The target is a YozE SAM-like domain-containing protein from Bacillaceae; the sequence used here may be a single domain of it.

Target sequence: MTFKQWILQYINEDSPIGDLARDNKVDPKFPDSNSYEELYSYLFSQNASHLCLQSFEKAWQLYKSTATNA

The site is a mostly helical surface with adjoining loops, mixing aromatic, polar and charged side chains. The binder is an antibody Fv, made of the variable domains of a heavy chain (HC) and a light chain (LC), each numbered sequentially as shown.

Starting design: VH: EVQLLESGGGVVQPGGSLRLSCAASGFTFSKYIMNWVRQAPGRGLEWVSAISPYEDNTYYADSVKGRFTISRDNSKNTLYLQMNSLRAEDTAVYYCAKLDLIRIEGVGTFVFAYWGQGTLVTVSS VL: DIVMTQSPLSLPVTPGEPASISCRSSQSLLHFEDNSALDWYLQKPGQSPQLLIYLVSKRFSGVPDRFSGSGSGTDFTLKISRVEAEDVGVYYCMQGLQPQATFGQGTRLEIK

Here is the predicted structure of the unmutated complex.
């Protein structure tokens, strides 16, 4: 399961991870990837705010701790 | 091994055009932000332009905006810089640089870890 | 644009002695987790630039431990504890906070 697919479960949360999920849903160019480097590079290249990049880092930590079940 | 090889430099008259190329190897080119950085003779480094992995965002220094166009061909692992309306102050060595993401202790940061050897552009009447 | 200002611009040093280079940014370079997006590069004569330090104080692979960085926010320092002949070149600070990177003017370190 890619990060793009995984984060959609948070689409209804009133939180920074929810904001990221909603931004992801409406952005067809958001990479369908499980590469931290590709995802972070994409957000940085879109001139994402410091807060957005921070939210991504927190979401990525959660993704890696919960999404990697076999 | 990461390699970046610039080409296309030369001597051109003011108002002329040149197209620089940078051939990349040793990494998945399409995943990385690519940059041009220049250095006028006896001067410091000046960032010139950046392009996103998917070519959908480009960034330019004010000194070149409207005259230079950065592009890439991900199928050929090649970065380009089209330079139009060249001026004497554009005389410089132009470096191709890969923007690398380093992540340590939950913090990501971008650095220029890999540079080409540079290609010289001389704008002279 | 974030303006990066270095001092001194010229730094003659006797081999074996310490050197110190200052860099100041026009805006805070604070990133998250109390990190600042400030890097140091060395350009040796006739060579392309090479990365020395990232995130203010982290040495890049292969960089000797005589190089150290410090600072936070807007004020940063690169120190060389004992200068060697191979350290000759121009040192640049750079902000990596934005896609539009900016470099300092450079500090030329030379052996006197």
């Amino acid at each position: 399961m890619t990060f793009k697919q995984w984060i959609l479960q948070y689409i209804n949360e009133d939180s920074p991870i929810g904001d990221l999920a909603r931004d992801n849903k409406v952005d067809p160019k958001f990479p369908d990837s499980n590469s931290y480097e590709e995802l972070y590079s994409y957000l940085f290249s879109q001139n994402a705010s410091h807060l957005c990049l921070q939210s991504f880092e927190k979401a990525w930590q959660l993704y890696k701790s919960t999404a990697t079940n076999a | 091994e990461v390699q970046l090889l610039e080409s296309g430099g030369g001597v051109v008259q003011p108002g002329g055009s040149l197209r620089l190329s940078c051939a990349a190897s040793g990494f998945t080119f399409s995943k990385y932000i690519m940059n041009w950085v220049r250095q006028a003779p006896g001067r410091g480094l000046e960032w010139v332009s950046a392009i996103s992995p998917y070519e959908d965002n480009t960034y330019y220094a004010d000194s070149v905006k409207g005259r230079f166009t950065i592009s890439r061909d991900n199928s050929k692992n090649t970065l380009y810089l089209q330079m139009n309306s060249l001026r004497a102050e554009d005389t410089a060595v132009y470096y191709c640089a890969k923007l690398d993401l380093i992540r340590i202790e939950g913090v990501g940061t971008f650095v220029f870890a890999y540079w080409g050897q540079g290609t010289l552009v001389t704008v002279s009447s | 644009d974030i303006v990066m200002t270095q001092s001194p611009l010229s730094l003659p040093v006797t081999p074996g002695e310490p050197a110190s280079i200052s860099c100041r940014s026009s805006q805070s370079l604070l990133h998250f987790e109390d990190n600042s997006a400030l890097d140091w590069y060395l350009q040796k004569p006739g060579q392309s630039p090479q990365l020395l330090i990232y995130l203010v104080s982290k040495r890049f692979s292969g960089v000797p431990d005589r190089f150290s960085g410090s600072g936070s926010g807007t004020d940063f320092t690169l120190k060389i504890s004992r200068v060697e002949a191979e350290d000759v070149g121009v040192y640049y600070c750079m902000q990596g906070l934005q896609p539009q990177a900016t470099f300092g003017q450079g500090t030329r370190l030379e052996i006197k």

All structures and binding effects here are computed, and none is measured. Each variant is made from the best design so far and compared with it.

## Variant 1: HC p.Ile33Leu

HC Ile33, in CDR-H1, rests against target Phe44 and Ser45. What happens when its isomer leucine takes over?

Result: Computed binding is about the same, and isoleucine stays. Leucine keeps both contacts and reaches target Ser41, while HC Asp56 loses its hydrogen bond to target Gln46. Gain and loss may cancel.

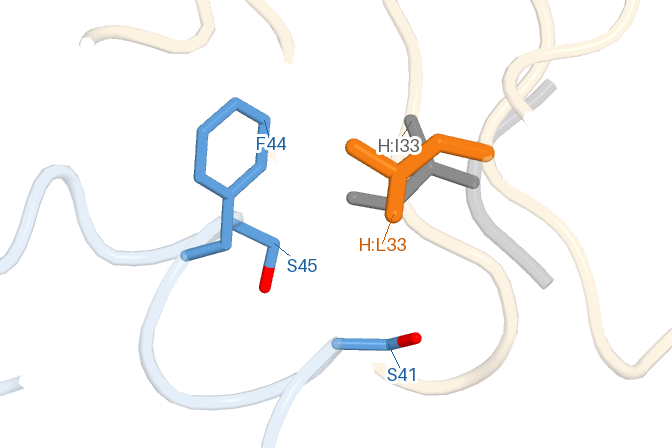
HC p.Ile33Leu, with the old side chain in gray, the new one in orange, and target Ser41, Phe44 and Ser45 in blue. Throughout, dashed lines are the polar contacts of just the one model drawn; some don't hold up in repeat predictions, and the text doesn't count them.

## Variant 2: HC p.Leu101Arg

In CDR-H3, HC Leu101 lies against target Tyr36, Glu37 and Tyr40. How does a long, positively charged arginine fare there?

Result: The variant is predicted to bind far more weakly and is dropped. No reliable bound structure emerges. Burying a charge beside the tyrosines probably costs more than the nearby glutamate can repay.

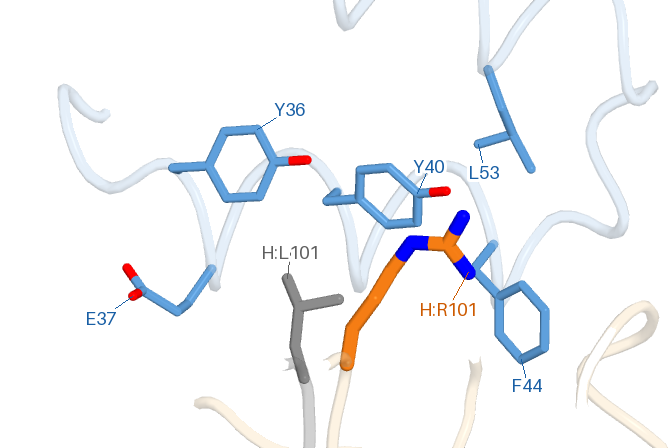
HC p.Leu101Arg, overlaid on the earlier design's pose, with target Tyr36, Glu37, Tyr40, Phe44 and Leu53.

## Variant 3: LC p.Gly96Phe

LC Gly96, in CDR-L3, only grazes target Phe44. What does an aromatic ring do here?

Result: The prediction is essentially level, so glycine remains. The new ring meets target Phe44, but HC Leu99 loses its contact with that residue, which suggests an even trade.

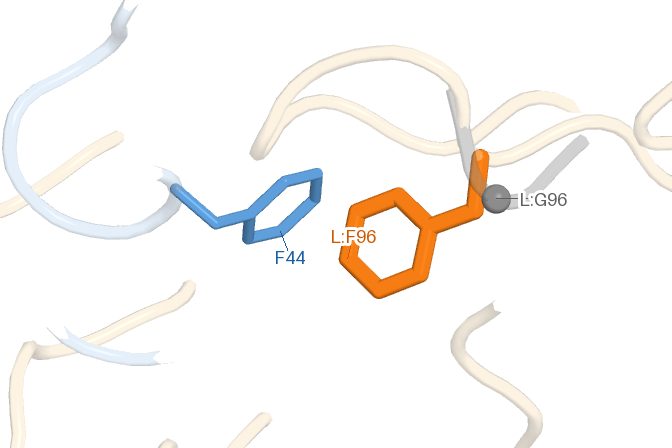
LC p.Gly96Phe beside target Phe44.

## Variant 4: HC p.Gly106Gln

HC Gly106, in CDR-H3, makes only glancing contact with target Glu57 and Gln61. Does a neutral, polar glutamine change anything?

Result: Computed binding holds steady, and the mutation is not kept. Glutamine touches and hydrogen-bonds to target Gln61, and LC His31 gains a backbone hydrogen bond to target Gln54. These bonds may merely replace ones made with water.

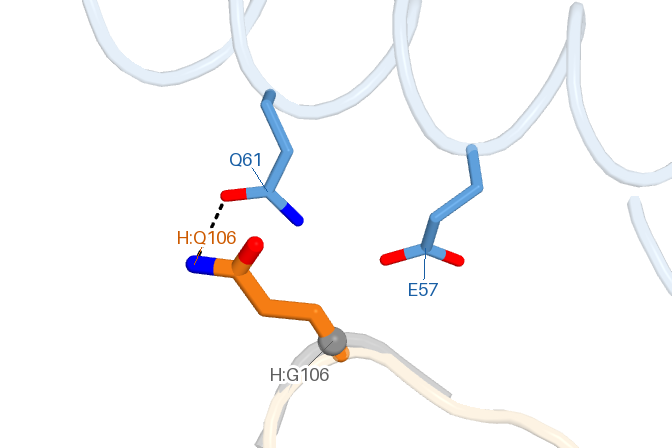
HC p.Gly106Gln with target Glu57 and Gln61.

## Variant 5: HC p.Arg103Thr

HC Arg103, in CDR-H3, forms a salt bridge with target Glu57 and both packs against and hydrogen-bonds to target Tyr36. What follows from a short, neutral threonine?

Result: Computed binding goes down, so arginine stays. The variant cannot be placed on the target with confidence, but threonine presumably lacks the reach and charge for those interactions.

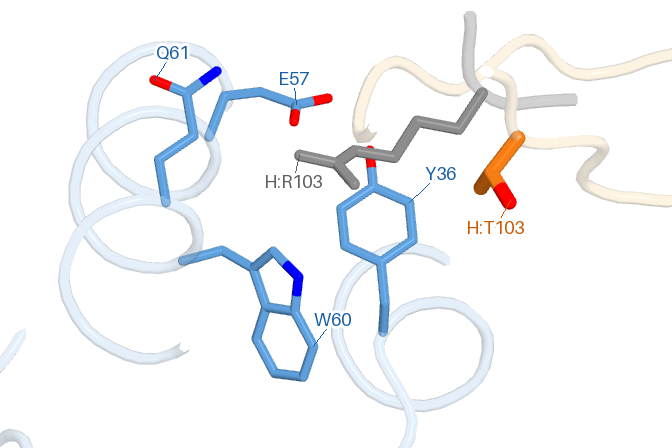
HC p.Arg103Thr with target Tyr36, Glu57, Trp60 and Gln61.

## Variant 6: HC p.Asn57Leu

HC Asn57, in CDR-H2, hydrogen-bonds to target Gln46. What if nonpolar leucine replaces it?

Result: The variant is predicted to bind about equally well and is set aside. Leucine leans on target Gln46 without the hydrogen bond, and LC Phe32 picks up target Tyr40. Packing seems to compensate for the lost bond.

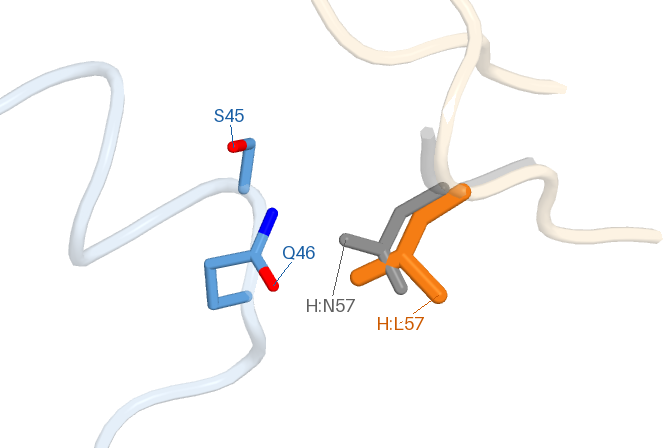
HC p.Asn57Leu near target Ser45 and Gln46.

## Variant 7: HC p.Asp56Thr

HC Asp56, also in CDR-H2, touches target Lys29 and hydrogen-bonds to target Gln46. How does uncharged threonine compare?

Result: The two roughly tie in the prediction, and aspartate remains. Threonine makes the same contacts, and HC Asn57 now also packs against target Gln46. The negative charge appears dispensable in this design.

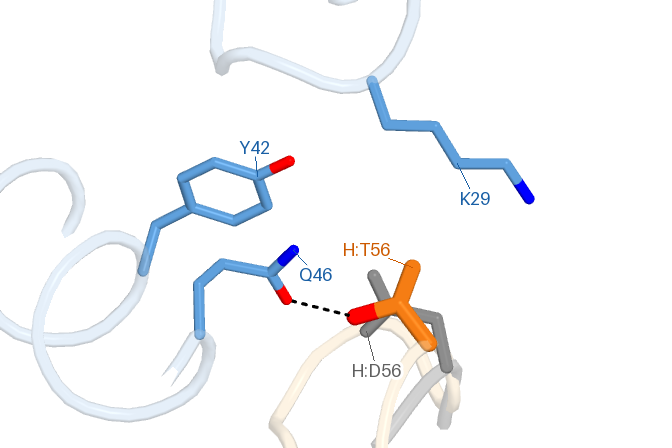
HC p.Asp56Thr with target Lys29, Tyr42 and Gln46.

## Variant 8: HC p.Leu101Gly

What happens when glycine removes the side chain that HC Leu101 sets against target Tyr36, Glu37 and Tyr40?

Result: The variant comes out behind in the prediction and is discarded. Its bound arrangement is uncertain. Glycine probably leaves a gap over the tyrosines and may loosen CDR-H3.

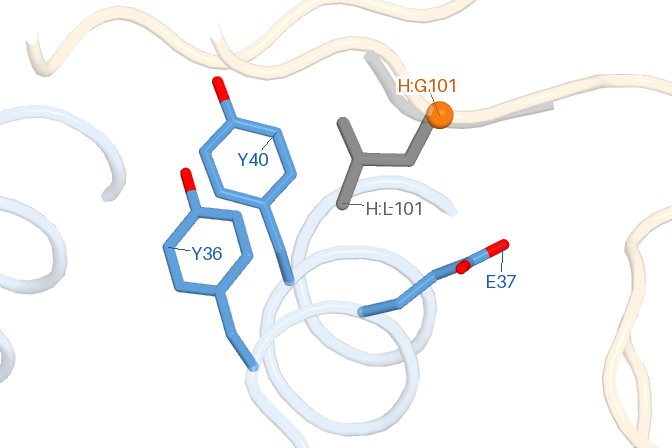
HC p.Leu101Gly with target Tyr36, Glu37 and Tyr40.

## Variant 9: HC p.Gly108Asp

HC Gly108, in CDR-H3, hydrogen-bonds through its backbone to target Tyr40. What does adding an acidic side chain do?

Result: The variant is predicted to bind more weakly and is not kept. There is no dependable model of the complex, but a carboxylate may be poorly suited to a spot near the tyrosines and target Glu57.

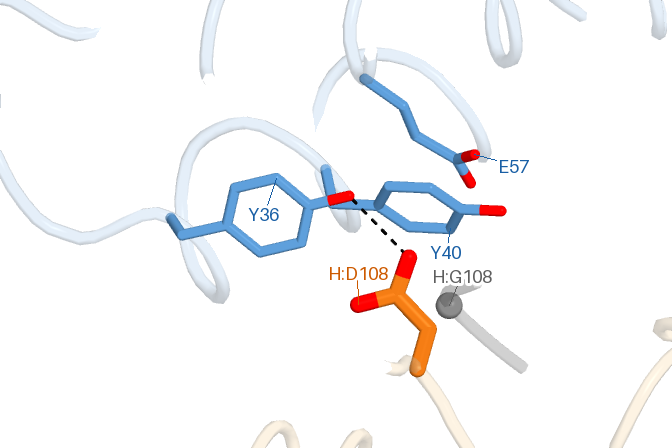
HC p.Gly108Asp with target Tyr36, Tyr40 and Glu57.

## Variant 10: HC p.Gly108Ala

What if the same HC Gly108, with its backbone bond to target Tyr40, receives a methyl group instead?

Result: Computed binding goes up, making this the best design so far. Alanine keeps the backbone bond and nestles against target Tyr36 and Tyr40. Elsewhere, HC Tyr59 loses its hydrogen bond to the target Asn47 backbone, and HC Leu99 leaves target Phe44. The methyl likely adds nonpolar packing without the cost of aspartate's charge.

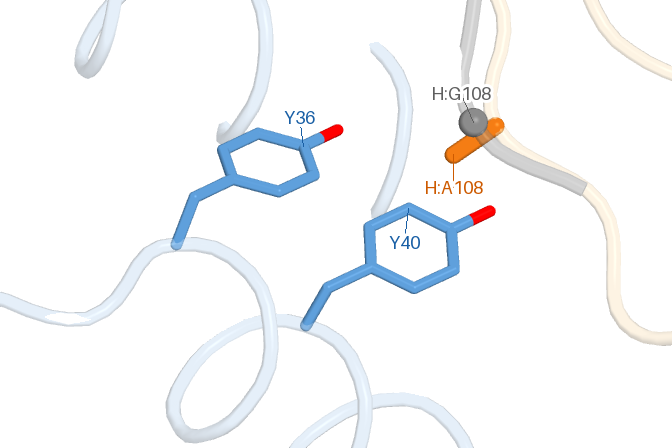
HC p.Gly108Ala beside target Tyr36 and Tyr40.

## Variant 11: HC p.Gly106Asp

HC Gly106 sits just within reach of target Glu57 and Gln61. How does aspartate fare at this position?

Result: It falls behind in the prediction, and glycine stays. Aspartate hydrogen-bonds to target Gln61 but also presses against the negatively charged target Glu57. Since neutral glutamine is tolerated here, repulsion is the likely cause.

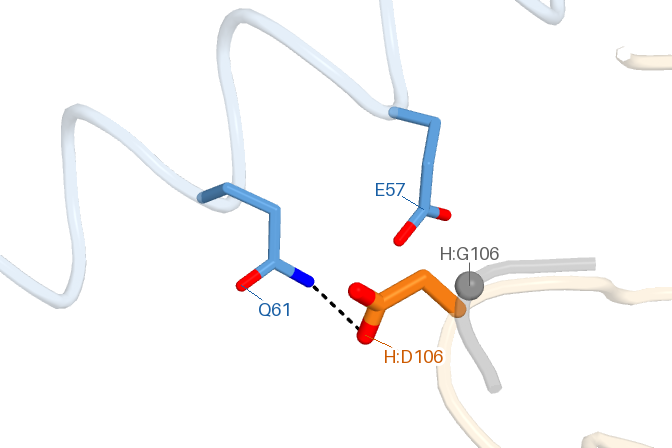
HC p.Gly106Asp with target Glu57 and Gln61.

## Variant 12: LC p.Gln98Arg

LC Gln98, in CDR-L3, lightly brushes target Phe44 and Asn47. What changes with arginine?

Result: The variant is predicted to bind more tightly, and the mutation is carried forward alongside HC p.Gly108Ala. Arginine hydrogen-bonds to both the backbone and side chain of target Asn47 and lies along target Asn47 and Ser49. Its length and hydrogen-bond donors probably let it engage a loop that glutamine scarcely reaches.

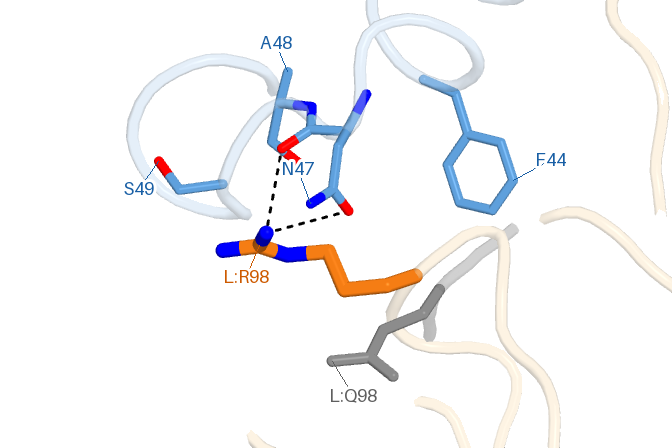
LC p.Gln98Arg with target Phe44, Asn47, Ala48 and Ser49.

## Variant 13: LC p.Pro99Val

The next CDR-L3 residue, LC Pro99, contacts target Phe44 and Asn47. What is the effect of exchanging its ring for valine?

Result: Computed binding goes down, so proline is retained. Valine keeps only the target Phe44 contact, and LC Arg98 loses its hydrogen bond to the target Asn47 side chain. Proline's rigidity may help position its neighbour.

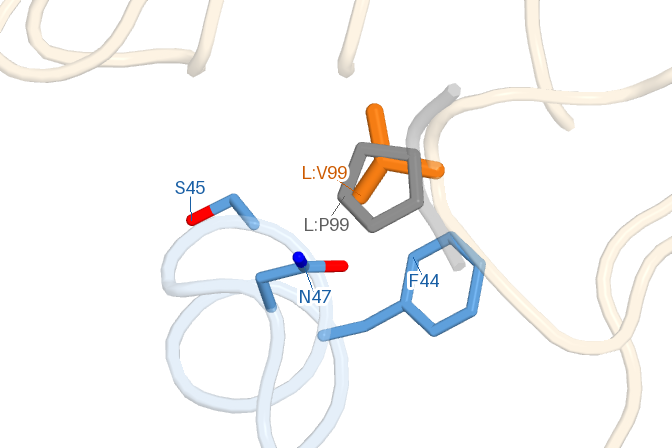
LC p.Pro99Val with target Phe44, Ser45 and Asn47.

## Variant 14: LC p.Gly96Leu

LC Gly96 still has only a faint contact with target Phe44. What does leucine do in its place?

Result: The variant comes out ahead in the prediction and becomes the best design so far. Leucine settles against target Phe44 with no contacts lost elsewhere, probably burying more of the ring. It may fit better than phenylalanine, though the two are tested in different backgrounds.

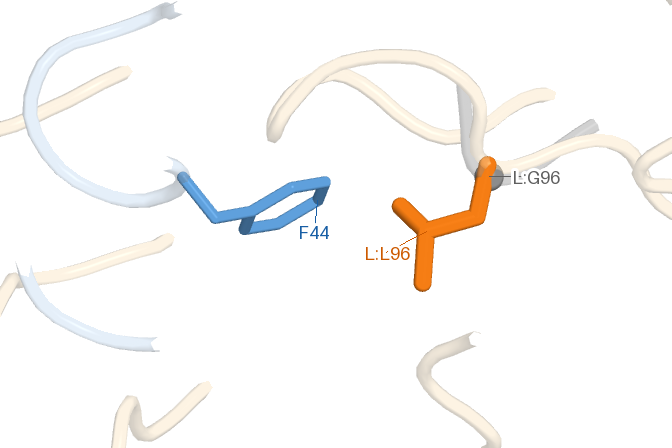
LC p.Gly96Leu beside target Phe44.

## Variant 15: HC p.Tyr59His

In the best design so far, HC Tyr59 of CDR-H2 touches target Asn47 and again hydrogen-bonds to the backbones of both target Ser45 and Asn47. How does the smaller histidine ring compare?

Result: Predicted binding is little changed, and tyrosine stays. Histidine keeps only the bond to target Ser45. HC Ile33 shifts from target Ser45 to Ser41, HC Asn57 meets target Ser45, and LC Glu33 gains a backbone hydrogen bond to target Gln54. Meanwhile, HC Tyr32 leaves target Glu37, and LC Arg98 loses its bond to the target Asn47 side chain. These shifts apparently balance.

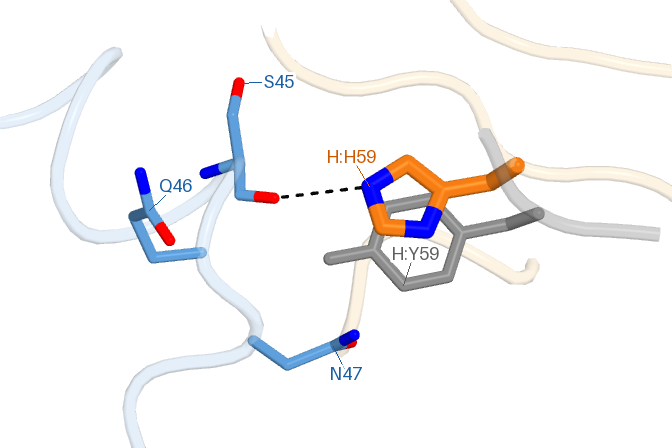
HC p.Tyr59His with target Ser45, Gln46 and Asn47.

## Variant 16: HC p.Leu101Trp

HC Leu101 continues to cover target Tyr36, Glu37 and Tyr40. What happens with the larger, aromatic tryptophan?

Result: Computed binding goes down sharply, and the mutation is dropped. Tryptophan touches the same residues, but HC Tyr32 loses contact with target Glu37 and HC Tyr54 loses its hydrogen bond to target Glu38. The extra bulk may push neighbouring loops away.

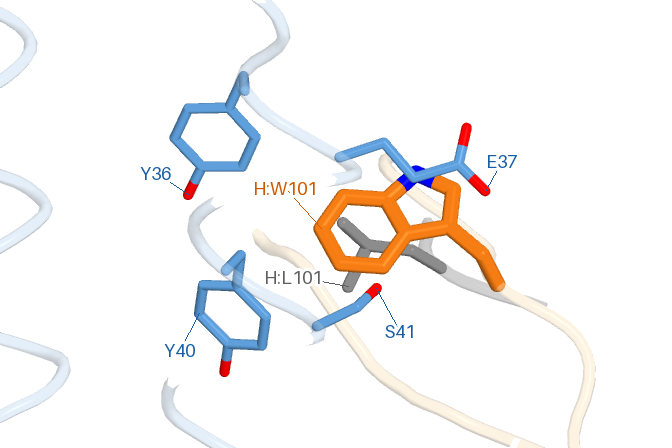
HC p.Leu101Trp with target Tyr36, Glu37, Tyr40 and Ser41.

## Variant 17: HC p.Leu101Arg

With three mutations now in place, how does arginine fare where HC Leu101 meets target Tyr36, Glu37 and Tyr40?

Result: It again comes out far behind in the prediction, and leucine stays. No trustworthy binding geometry is found. The repeat suggests a local mismatch of size and charge that the other mutations cannot offset.

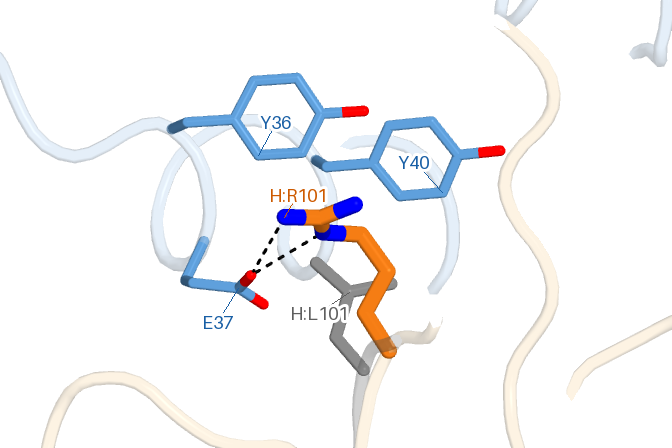
HC p.Leu101Arg with target Tyr36, Glu37 and Tyr40.

## Variant 18: HC p.Ile33Thr

HC Ile33 sits against target Phe44 and Ser45. What comes of using threonine, similarly branched but smaller and polar?

Result: The variant is predicted to bind more weakly and is not kept. Threonine makes no consistent contact with the target. HC Leu99 regains target Phe44, while LC Arg98 loses contact with target Ala48. As leucine is tolerated, this position seems to need a nonpolar side chain of about that size.

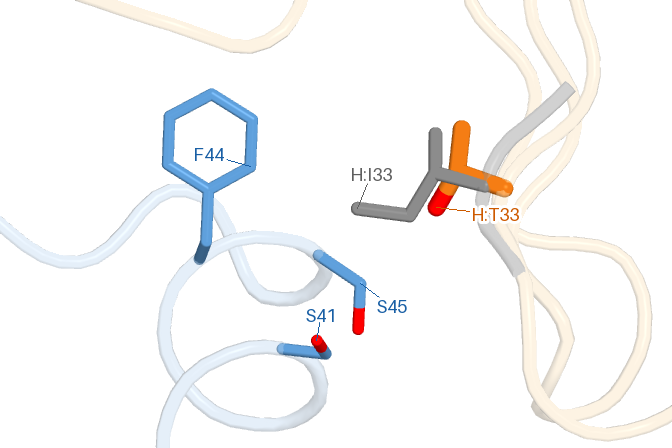
HC p.Ile33Thr with target Ser41, Phe44 and Ser45.

## The final design

The best design overall is variant 14, which carries HC p.Gly108Ala, LC p.Gln98Arg and LC p.Gly96Leu. It is predicted to bind far more tightly than the starting design, and its interface is modelled with confidence.

Final design: VH: EVQLLESGGGVVQPGGSLRLSCAASGFTFSKYIMNWVRQAPGRGLEWVSAISPYEDNTYYADSVKGRFTISRDNSKNTLYLQMNSLRAEDTAVYYCAKLDLIRIEGVATFVFAYWGQGTLVTVSS VL: DIVMTQSPLSLPVTPGEPASISCRSSQSLLHFEDNSALDWYLQKPGQSPQLLIYLVSKRFSGVPDRFSGSGSGTDFTLKISRVEAEDVGVYYCMQLLRPQATFGQGTRLEIK

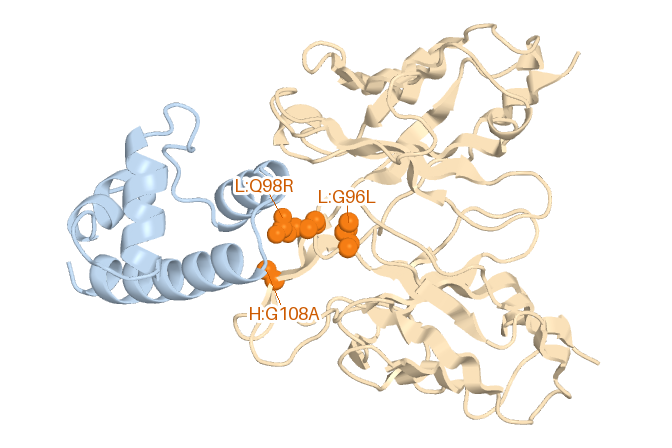
The whole final complex, with the target in pale blue, the binder in pale orange and the side chains that differ from the start as orange spheres.

## What this target wants from a binder

The predictions favor well-fitted nonpolar side chains over target Tyr36, Tyr40 and Phe44. At the tyrosines, that means leucine at HC 101 and a small alanine at HC 108. Around target Phe44, it means isoleucine or leucine at HC 33, leucine at LC 96 and proline at LC 99. HC Phe110 and LC Phe32 also cover this aromatic surface, although no variant tests them.

Around that core, the predictions favor arginine at HC 103, pairing with target Glu57, and at LC 98, hydrogen-bonding to the loop at target Asn47. HC 56, 57 and 59 each tolerate the one substitution tried.

Computed binding suffers with glycine, arginine or tryptophan at HC 101, aspartate at HC 106 or 108, threonine at HC 33 or 103, and valine at LC 99, so these are the choices to avoid. A new contact alone does not ensure a predicted gain; it needs to be weighed against nearby charges and any contacts lost elsewhere.